Substitutions in a minibinder against a Curtobacterium HK97 gp10 family phage protein

The target is a Curtobacterium HK97 gp10 family phage protein, possibly one domain of it: MAGSGRISVFASKDLRTLLGLLKQVPKDIQKNVRAYTKADAQPIWQSEVQSRVQSRLDQRVLGNTARVRVSNQNVLLESARIGKSLQHGVKPSQLSGGVEFGANRDERMTYMTTSKRGKRYAATRHTKRQLPSRNTNGRIIFPSSRKSVPRLASLWYQTSMRTLLDAFDKAK

The starting design is a 68-residue minibinder: SIFKYLLIAAEIAYNFGDNEIVRQVARKYEAAPDDKDPDSRKVKEVLEKAAKGGDPEAIYLLGLIYAQ

Structure prediction before any mutation:
């Protein structure tokens, strides 16, 4: 599994065998497999993530940024990699860990900031009160991936087979 | 050759133990075999290996192919 925001459905030797054999087909067929797989897989991934979103912060960081990326080598379940910045220029990728795993909401942090008049000063605040309570198992992306991965691996296989059989029928 | 598509599907399905797809390959092969095409001959070989695995539909369809 890639770090921050990516989970691969490519987990078995059987799927590696599928990839190797698919390399033997013309590039346009490979492109069709990728396009069809993404079209079917992305709504499934997005729906699974959305079923676990609870707050506006969950939605902005993880829900609205859920997407599937398909390459010749993998199907990747993504969240928080690309998305609109939140308040003060914070990117979803910077908050995904806290939204997924929660935080110590009582923690205070001291940091340098700037007053309205441009003077720098040290401020101490509860910077994590917006985040959910700690959950070391993951709240949204990890449970969603565990439920989605077998279904999406199967979808990828079935899409590949249908595309090949249809290509034979059309070429005949 | 067009049988390359069918061959790749057959090889993948055989490796995955997917008898449903193997049967679909057999039906398409039976409809239009071409013994002059190396890819077509390879499809036949994959179907023969699948029939040795005991799938009754694969055995039946292979019998129809041999009757040509």
């Amino acid at each position: 599994m890639a770090g921050s925001g990516r989970i691969s459905v490519f987990a078995s030797k059987d799927l590696r065998t599928l990839l190797g054999l698919l390399k033997q087909v013309p590039k346009d067929i490979q492109k069709n497999v990728r396009a069809y797989t993404k079209a079917d897989a992305q709504p499934i991934w997005q729906s699974e993530v959305q079923s676990r979103v609870q707050s506006r912060l969950d939605q902005r960081v993880l829900g609205n940024t859920a997407r599937v990326r398909v390459s010749n080598q993998n199907v990747l379940l993504e969240s928080a990699r690309i998305g609109k910045s939140l308040q003060h220029g914070v990117k979803p990728s910077q908050l995904s860990g806290g939204v997924e795993f929660g935080a110590n909401r009582d923690e205070r942090m001291t940091y340098m900031t700037t007053s309205k008049r441009g003077k720098r000063y040290a401020a101490t605040r509860h910077t994590k009160r917006q985040l959910p309570s700690r959950n070391t198992n993951g709240r949204i992306i990890f449970p969603s991936s565990r439920k989605s991965v077998p279904r999406l691996a199967s979808l990828w296989y079935q899409t590949s087979m249908r595309t090949l059989l249809d290509a034979f029928d059309k070429a005949k | 050759s067009i049988f390359k598509y069918l061959l790749i599907a057959a090889e993948i399905a055989y490796n995955f133990g997917d008898n449903e797809i193997v049967r679909q390959v057999a039906r398409k092969y039976e409809a239009a075999p071409d013994d002059k095409d190396p890819d077509s001959r390879k499809v036949k070989e994959v179907l023969e290996k699948a029939a040795k695995g005991g799938d009754p539909e694969a055995i039946y369809l292979l019998g129809l192919i041999y009757a040509q």

The site is a mostly helical, largely hydrophobic surface. Binder helix 1 runs from target F168, which binder I2, F3, Y5 and L6 surround, past target L21 to target D14 and Y157. Binder loop residue D18 hydrogen-bonds to that tyrosine, and helix 2 covers target M161 and L165, with binder K28 forming a salt bridge to target D169.

All structures and changes in binding are computed predictions, unconfirmed by measurement. Each mutant is built on and compared with the reference, the best design so far, and every substitution is in the binder.

The first mutant combines F16->N, D18->I, I21->T and Q24->Y and scores far below the starting design. No reliable pose emerges. Binder F16 and D18 normally hold target Y157, while binder I21 and Q24 cover target M161 and L165. Losing both nonpolar contact and a hydrogen bond is a plausible cause.

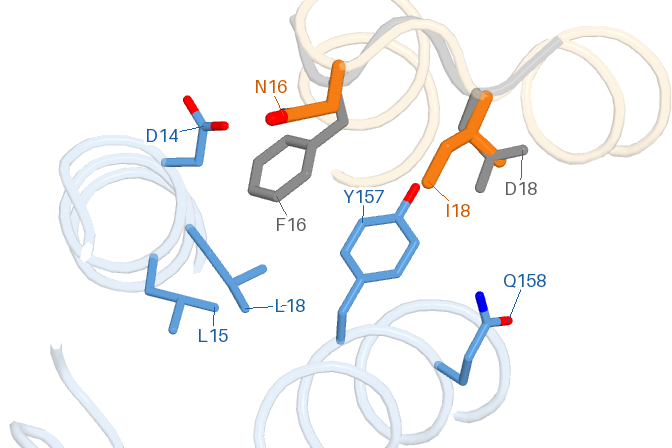
F16->N and D18->I overlaid on the reference pose near target D14, L15, L18, Y157 and Q158, with old side chains gray, new ones orange and target residues blue. Throughout, dashed lines are the polar contacts of just the one model drawn; the text goes by what most predictions agree on, which may be fewer bonds.

With I2->L, L6->K, A13->L and F16->D, the predicted effect is strongly negative. The binder cannot be placed with confidence. In the reference arrangement, the lysine would bring a charge against target F168 and the aspartate would face acidic target D14, either of which could be costly.

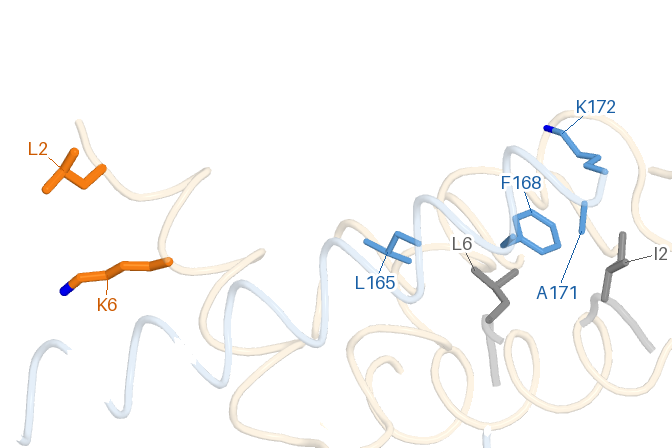
I2->L and L6->K overlaid on the reference pose near target L165, F168, A171 and K172.

The mutant carrying Y5->F, I12->L, I21->L and I65->K underperforms badly in silico. It too lacks a dependable pose, although its interface substitutions are conservative. Binder I65, in helix 4, has no stable target contact, so any harm from lysine there might come through the fold.

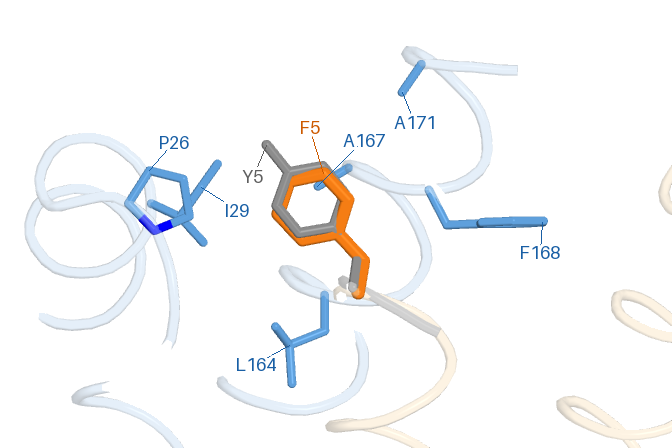
Y5->F beside target P26, I29, L164, A167, F168 and A171.

D18->N alone scores below the reference. The aspartate lies against target Y157 and hydrogen-bonds to it, whereas asparagine only grazes target Y157 and Q158. The two are similar in size, which suggests that the charged carboxylate is the better partner for the tyrosine hydroxyl.

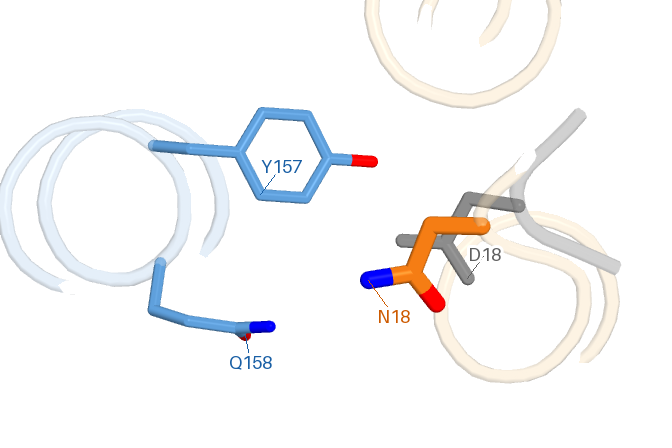
D18->N beside target Y157 and Q158.

For Y5->W, the predicted effect is negative. Tryptophan retains the tyrosine's contacts with target P26, A167 and F168 and also reaches target I29. The contacts do not explain the decline, though the larger ring may fit less comfortably.

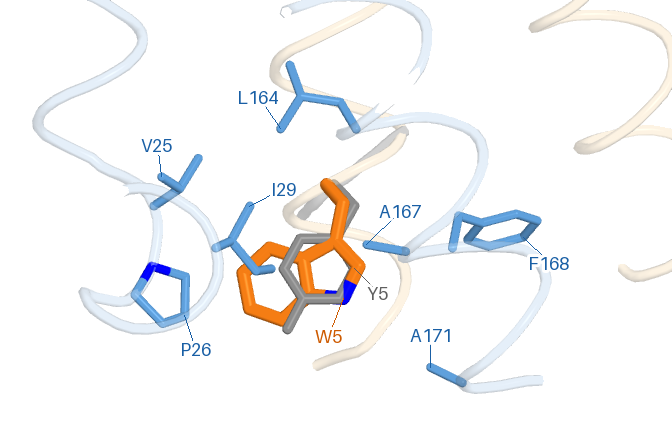
Y5->W among target V25, P26, I29, L164, A167 and F168.

Combining I2->E, L6->G, I12->F and V25->T gives a mutant that scores far below the reference. Its placement is uncertain. Glutamate and glycine would strip hydrophobic cover from target F168, and phenylalanine might crowd the space that binder I12 occupies among target L18, L21, Y157 and M161.

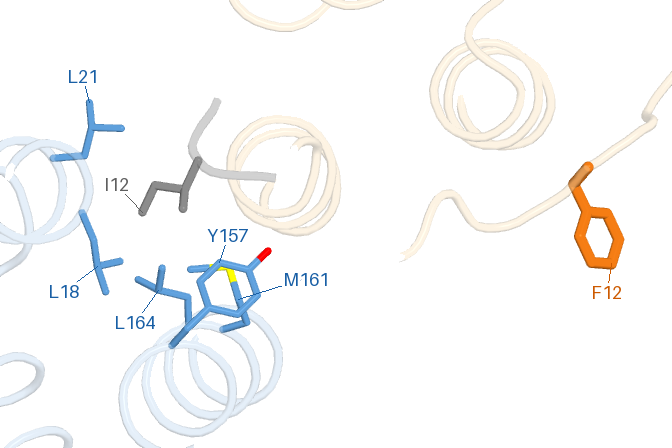
I12->F overlaid on the reference pose near target L18, L21, Y157, M161 and L164.

I8->V outperforms the starting design in silico and becomes the reference. Valine still meets target L21, Q24 and V25 and adds target L164. Further along, binder E11 now touches target L21 and binder N15 touches target T17. Removing one methylene may let helix 1 settle closer to the surface.

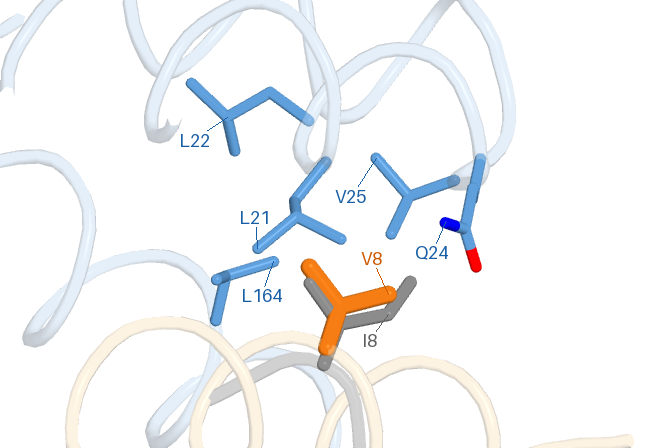
I8->V among target L21, L22, Q24, V25 and L164.

Adding K4->I, I12->G, N15->L and A58->I gives a mutant that scores far above the reference, and all four are carried forward with V8. Binder position 4 stays against target Q24, and leucine at 15 spans target D14 and T17, where asparagine meets only T17. Glycine nearly gives up the isoleucine's contacts with target L18, L21, Y157 and M161, yet binder Y5 gains target L164 and binder V8 gains target L22. Position 58, in helix 4, has no lasting target contact either way. Less bulk in mid-helix may again allow closer seating, but no single substitution can be credited.

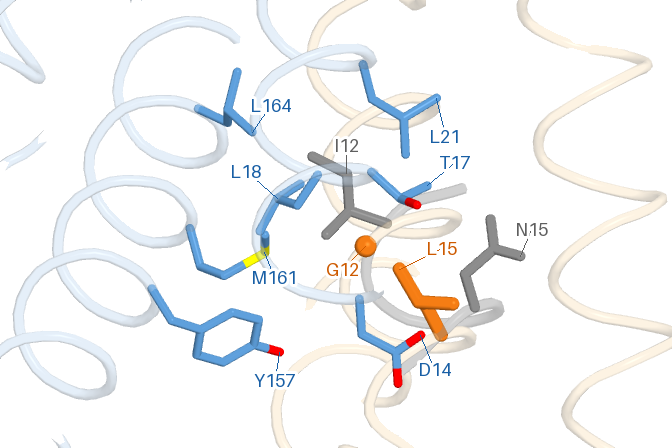
I12->G and N15->L near target D14, T17, L18, L21, Y157 and M161.

F16->L scores about level with the new reference. At the end of helix 1, leucine keeps the phenylalanine's contacts with target D14, L15 and Y157 and loses target L18. A smaller hydrophobic side chain apparently suffices, but the reference retains F16.

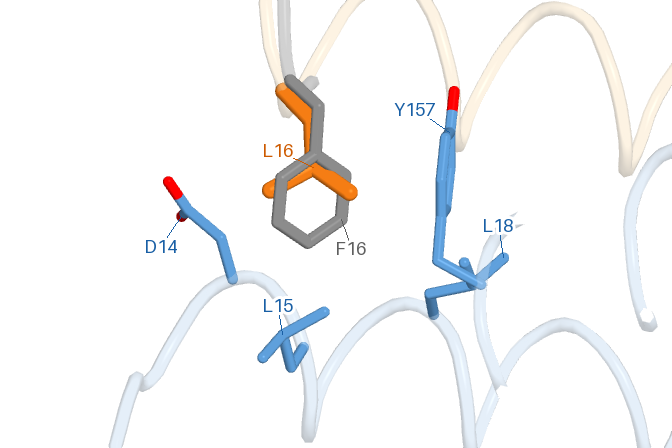
F16->L beside target D14, L15, L18 and Y157.

The predicted effect of I21->F is roughly neutral, so isoleucine stays. From helix 2, isoleucine meets only target M161, while the ring also reaches target Y157, Q158, R162 and L165. The position seems to have room, though the wider footprint brings no computed advantage.

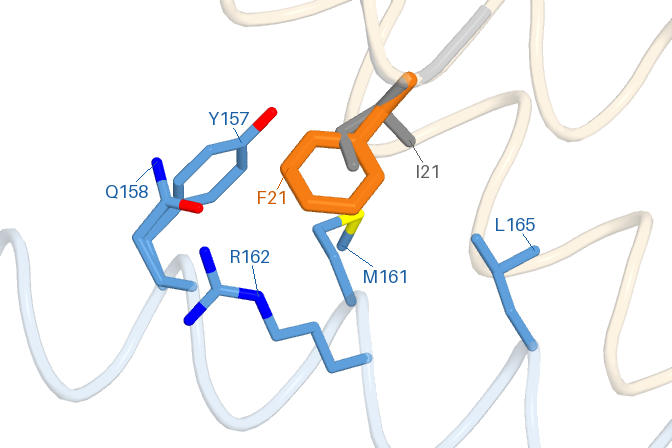
I21->F near target Y157, Q158, M161, R162 and L165.

Together, Y5->F, L6->F, L15->M and I21->L underperform in silico by a wide margin. Position 5 keeps its neighbors, positions 6 and 21 each add target L165, and methionine at 15 trades target D14 for L18. Meanwhile binder K28 no longer rests against target L165, F168 and D169. Crowding around target L165 may displace that lysine, although the individual effects cannot be separated here.

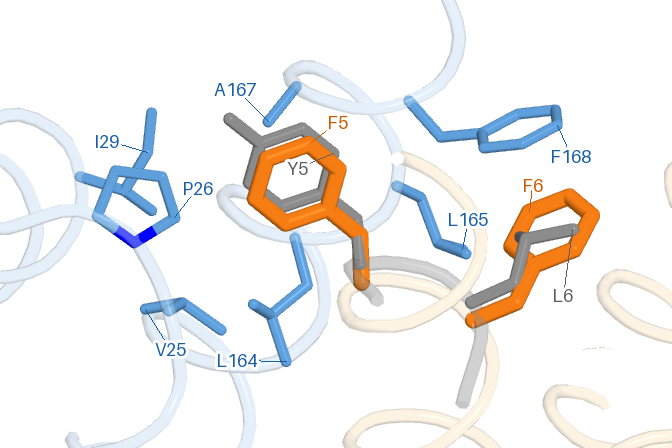
Y5->F and L6->F among target V25, P26, I29, L164, L165, A167 and F168.

I2->K performs about as well as the reference in silico and is not adopted. Lysine still lies against target F168 and A171 but loses target K172. Its long aliphatic stem may stand in for isoleucine at the start of helix 1.

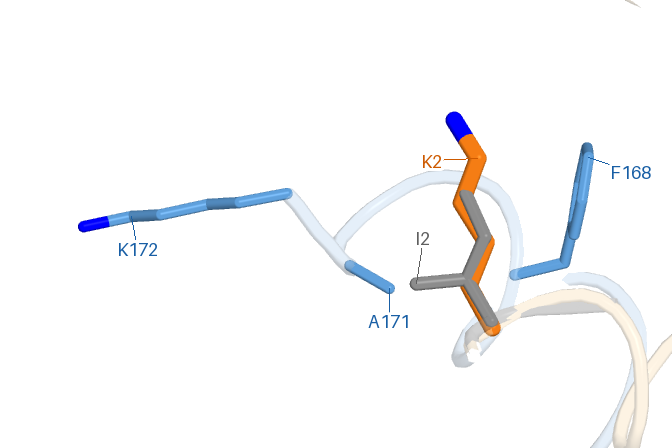
I2->K beside target F168, A171 and K172.

For I2->S, I4->R, L15->E and I21->L, the predicted effect is sharply negative. Serine loses target K172, arginine remains on target Q24, and leucine remains on target M161. Glutamate at 15 keeps target T17 but places a negative charge close to target D14, and binder K28 loses its packing against target D169. Repulsion between the acids is a likely contributor, though it is not isolated.

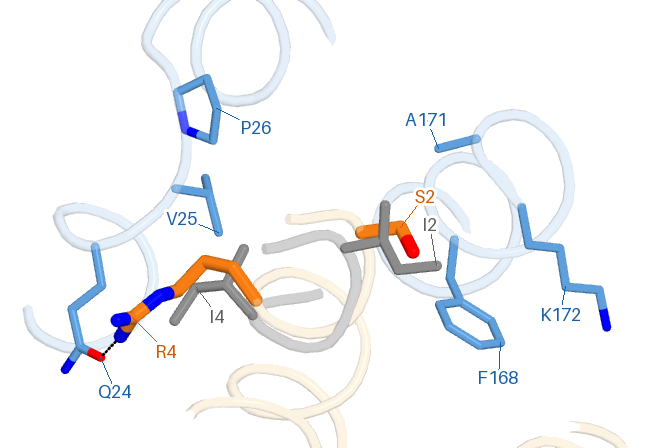
I2->S and I4->R near target Q24, V25, P26, F168, A171 and K172.

L15->Y scores below the reference. Tyrosine preserves the contacts with target D14 and T17 and adds a hydrogen bond to that aspartate. Elsewhere, binder V8 gains target Q24 while binder F16 loses target L15. The new bond may not repay the disturbance to neighboring hydrophobic packing.

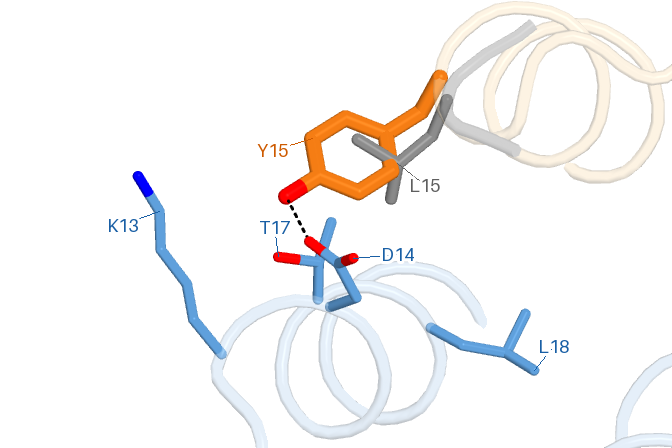
L15->Y beside target K13, D14, T17 and L18.

On its own, Y5->F underperforms in silico. Both rings touch target V25, P26, I29, L164, A167 and F168, so the contacts offer no explanation. With tryptophan also falling short, the position appears to favor both tyrosine's size and its hydroxyl.

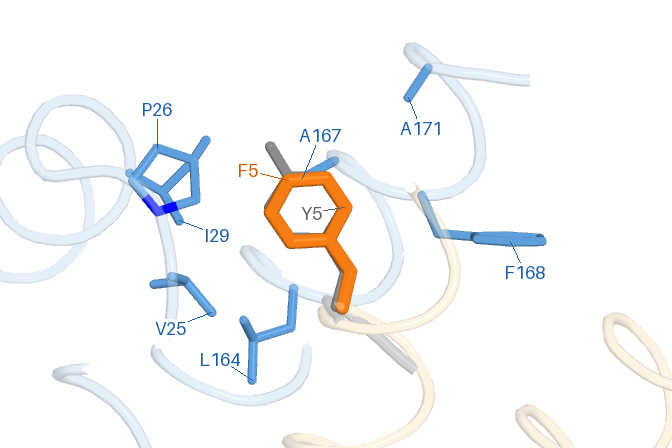
Y5->F among target V25, P26, I29, L164, A167 and F168.

E11->P has a large negative predicted effect. The glutamate leans on target L21, whereas the proline mutant has no trustworthy pose. Proline cannot donate a backbone hydrogen bond and probably distorts helix 1, which carries most of the interface.

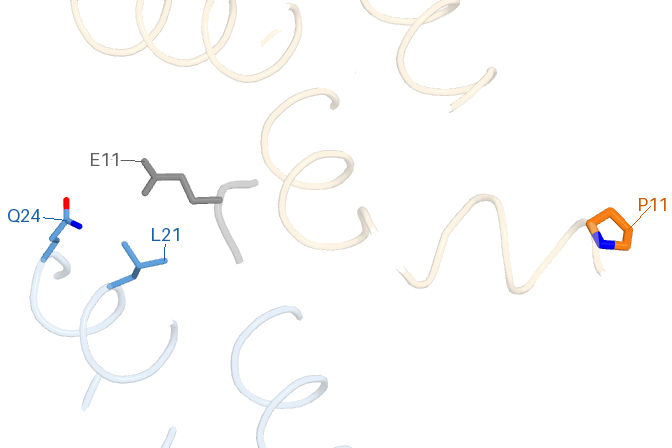
E11->P overlaid on the reference pose near target L21 and Q24.

A mutant with I2->W, Y5->M, E11->I and A13->Y scores far below the reference. The binder shifts on the target. Tryptophan keeps only target F168, and methionine exchanges the tyrosine's broad footprint for target L165 and F168. Isoleucine at 11 adds target L18 and M161 to L21, while tyrosine at 13 makes no lasting contact where alanine grazes target Y157 and M161. Binder F3 and L6 both leave target F168. Losing the Y5 anchor could account for the shift, but the other substitutions may share in it.

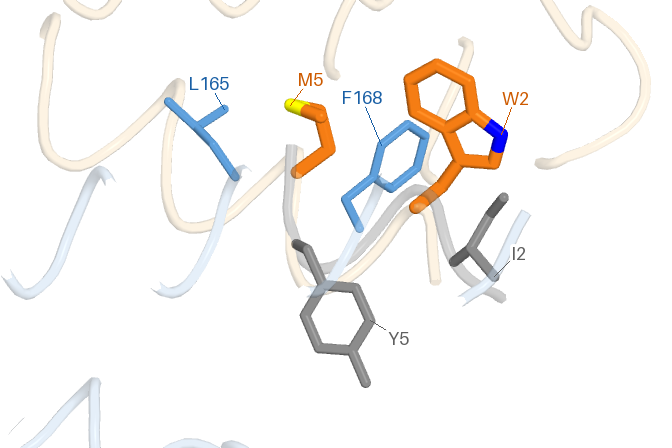
Y5->M and I2->W near target L165 and F168, with the reference binder overlaid on the mutant's pose.

The best design overall carries K4->I, I8->V, I12->G, N15->L and A58->I, scores far above the start and has a confidently modelled interface: SIFIYLLVAAEGAYLFGDNEIVRQVARKYEAAPDDKDPDSRKVKEVLEKAAKGGDPEIIYLLGLIYAQ

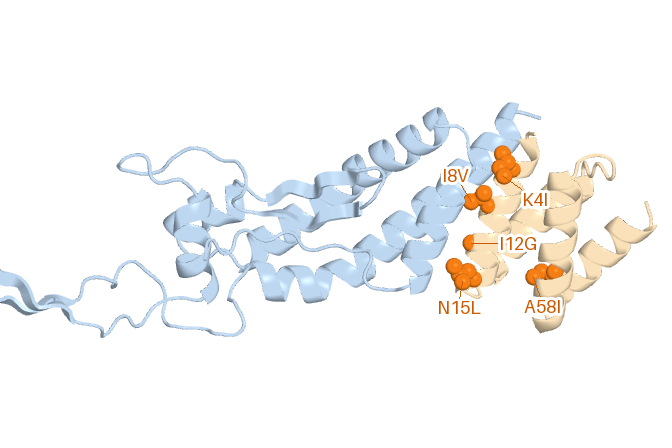
The whole final complex, with the target pale blue, the binder pale orange and the side chains that differ from the start as orange spheres.

The predictions favor an unbroken helix 1 lying close along this hydrophobic surface. At one end, binder I2, F3, Y5 and L6 enclose target F168, with tyrosine preferred to phenylalanine or tryptophan at 5 and lysine tolerated at 2. In the middle, valine is preferred to isoleucine at 8. Glycine at 12 and leucine at 15 belong to the best combination, though neither is introduced alone. Position 16 accepts phenylalanine or leucine, and position 21 isoleucine or phenylalanine. The polar contacts to preserve are binder D18 with target Y157 and, on less direct evidence, binder K28 with target D169. The predictions disfavor proline within helix 1 and tyrosine at 15, and the combined mutants argue against acids facing target D14, crowding at target L165 and uncovering target F168. Extra contacts alone are a poor guide to predicted binding.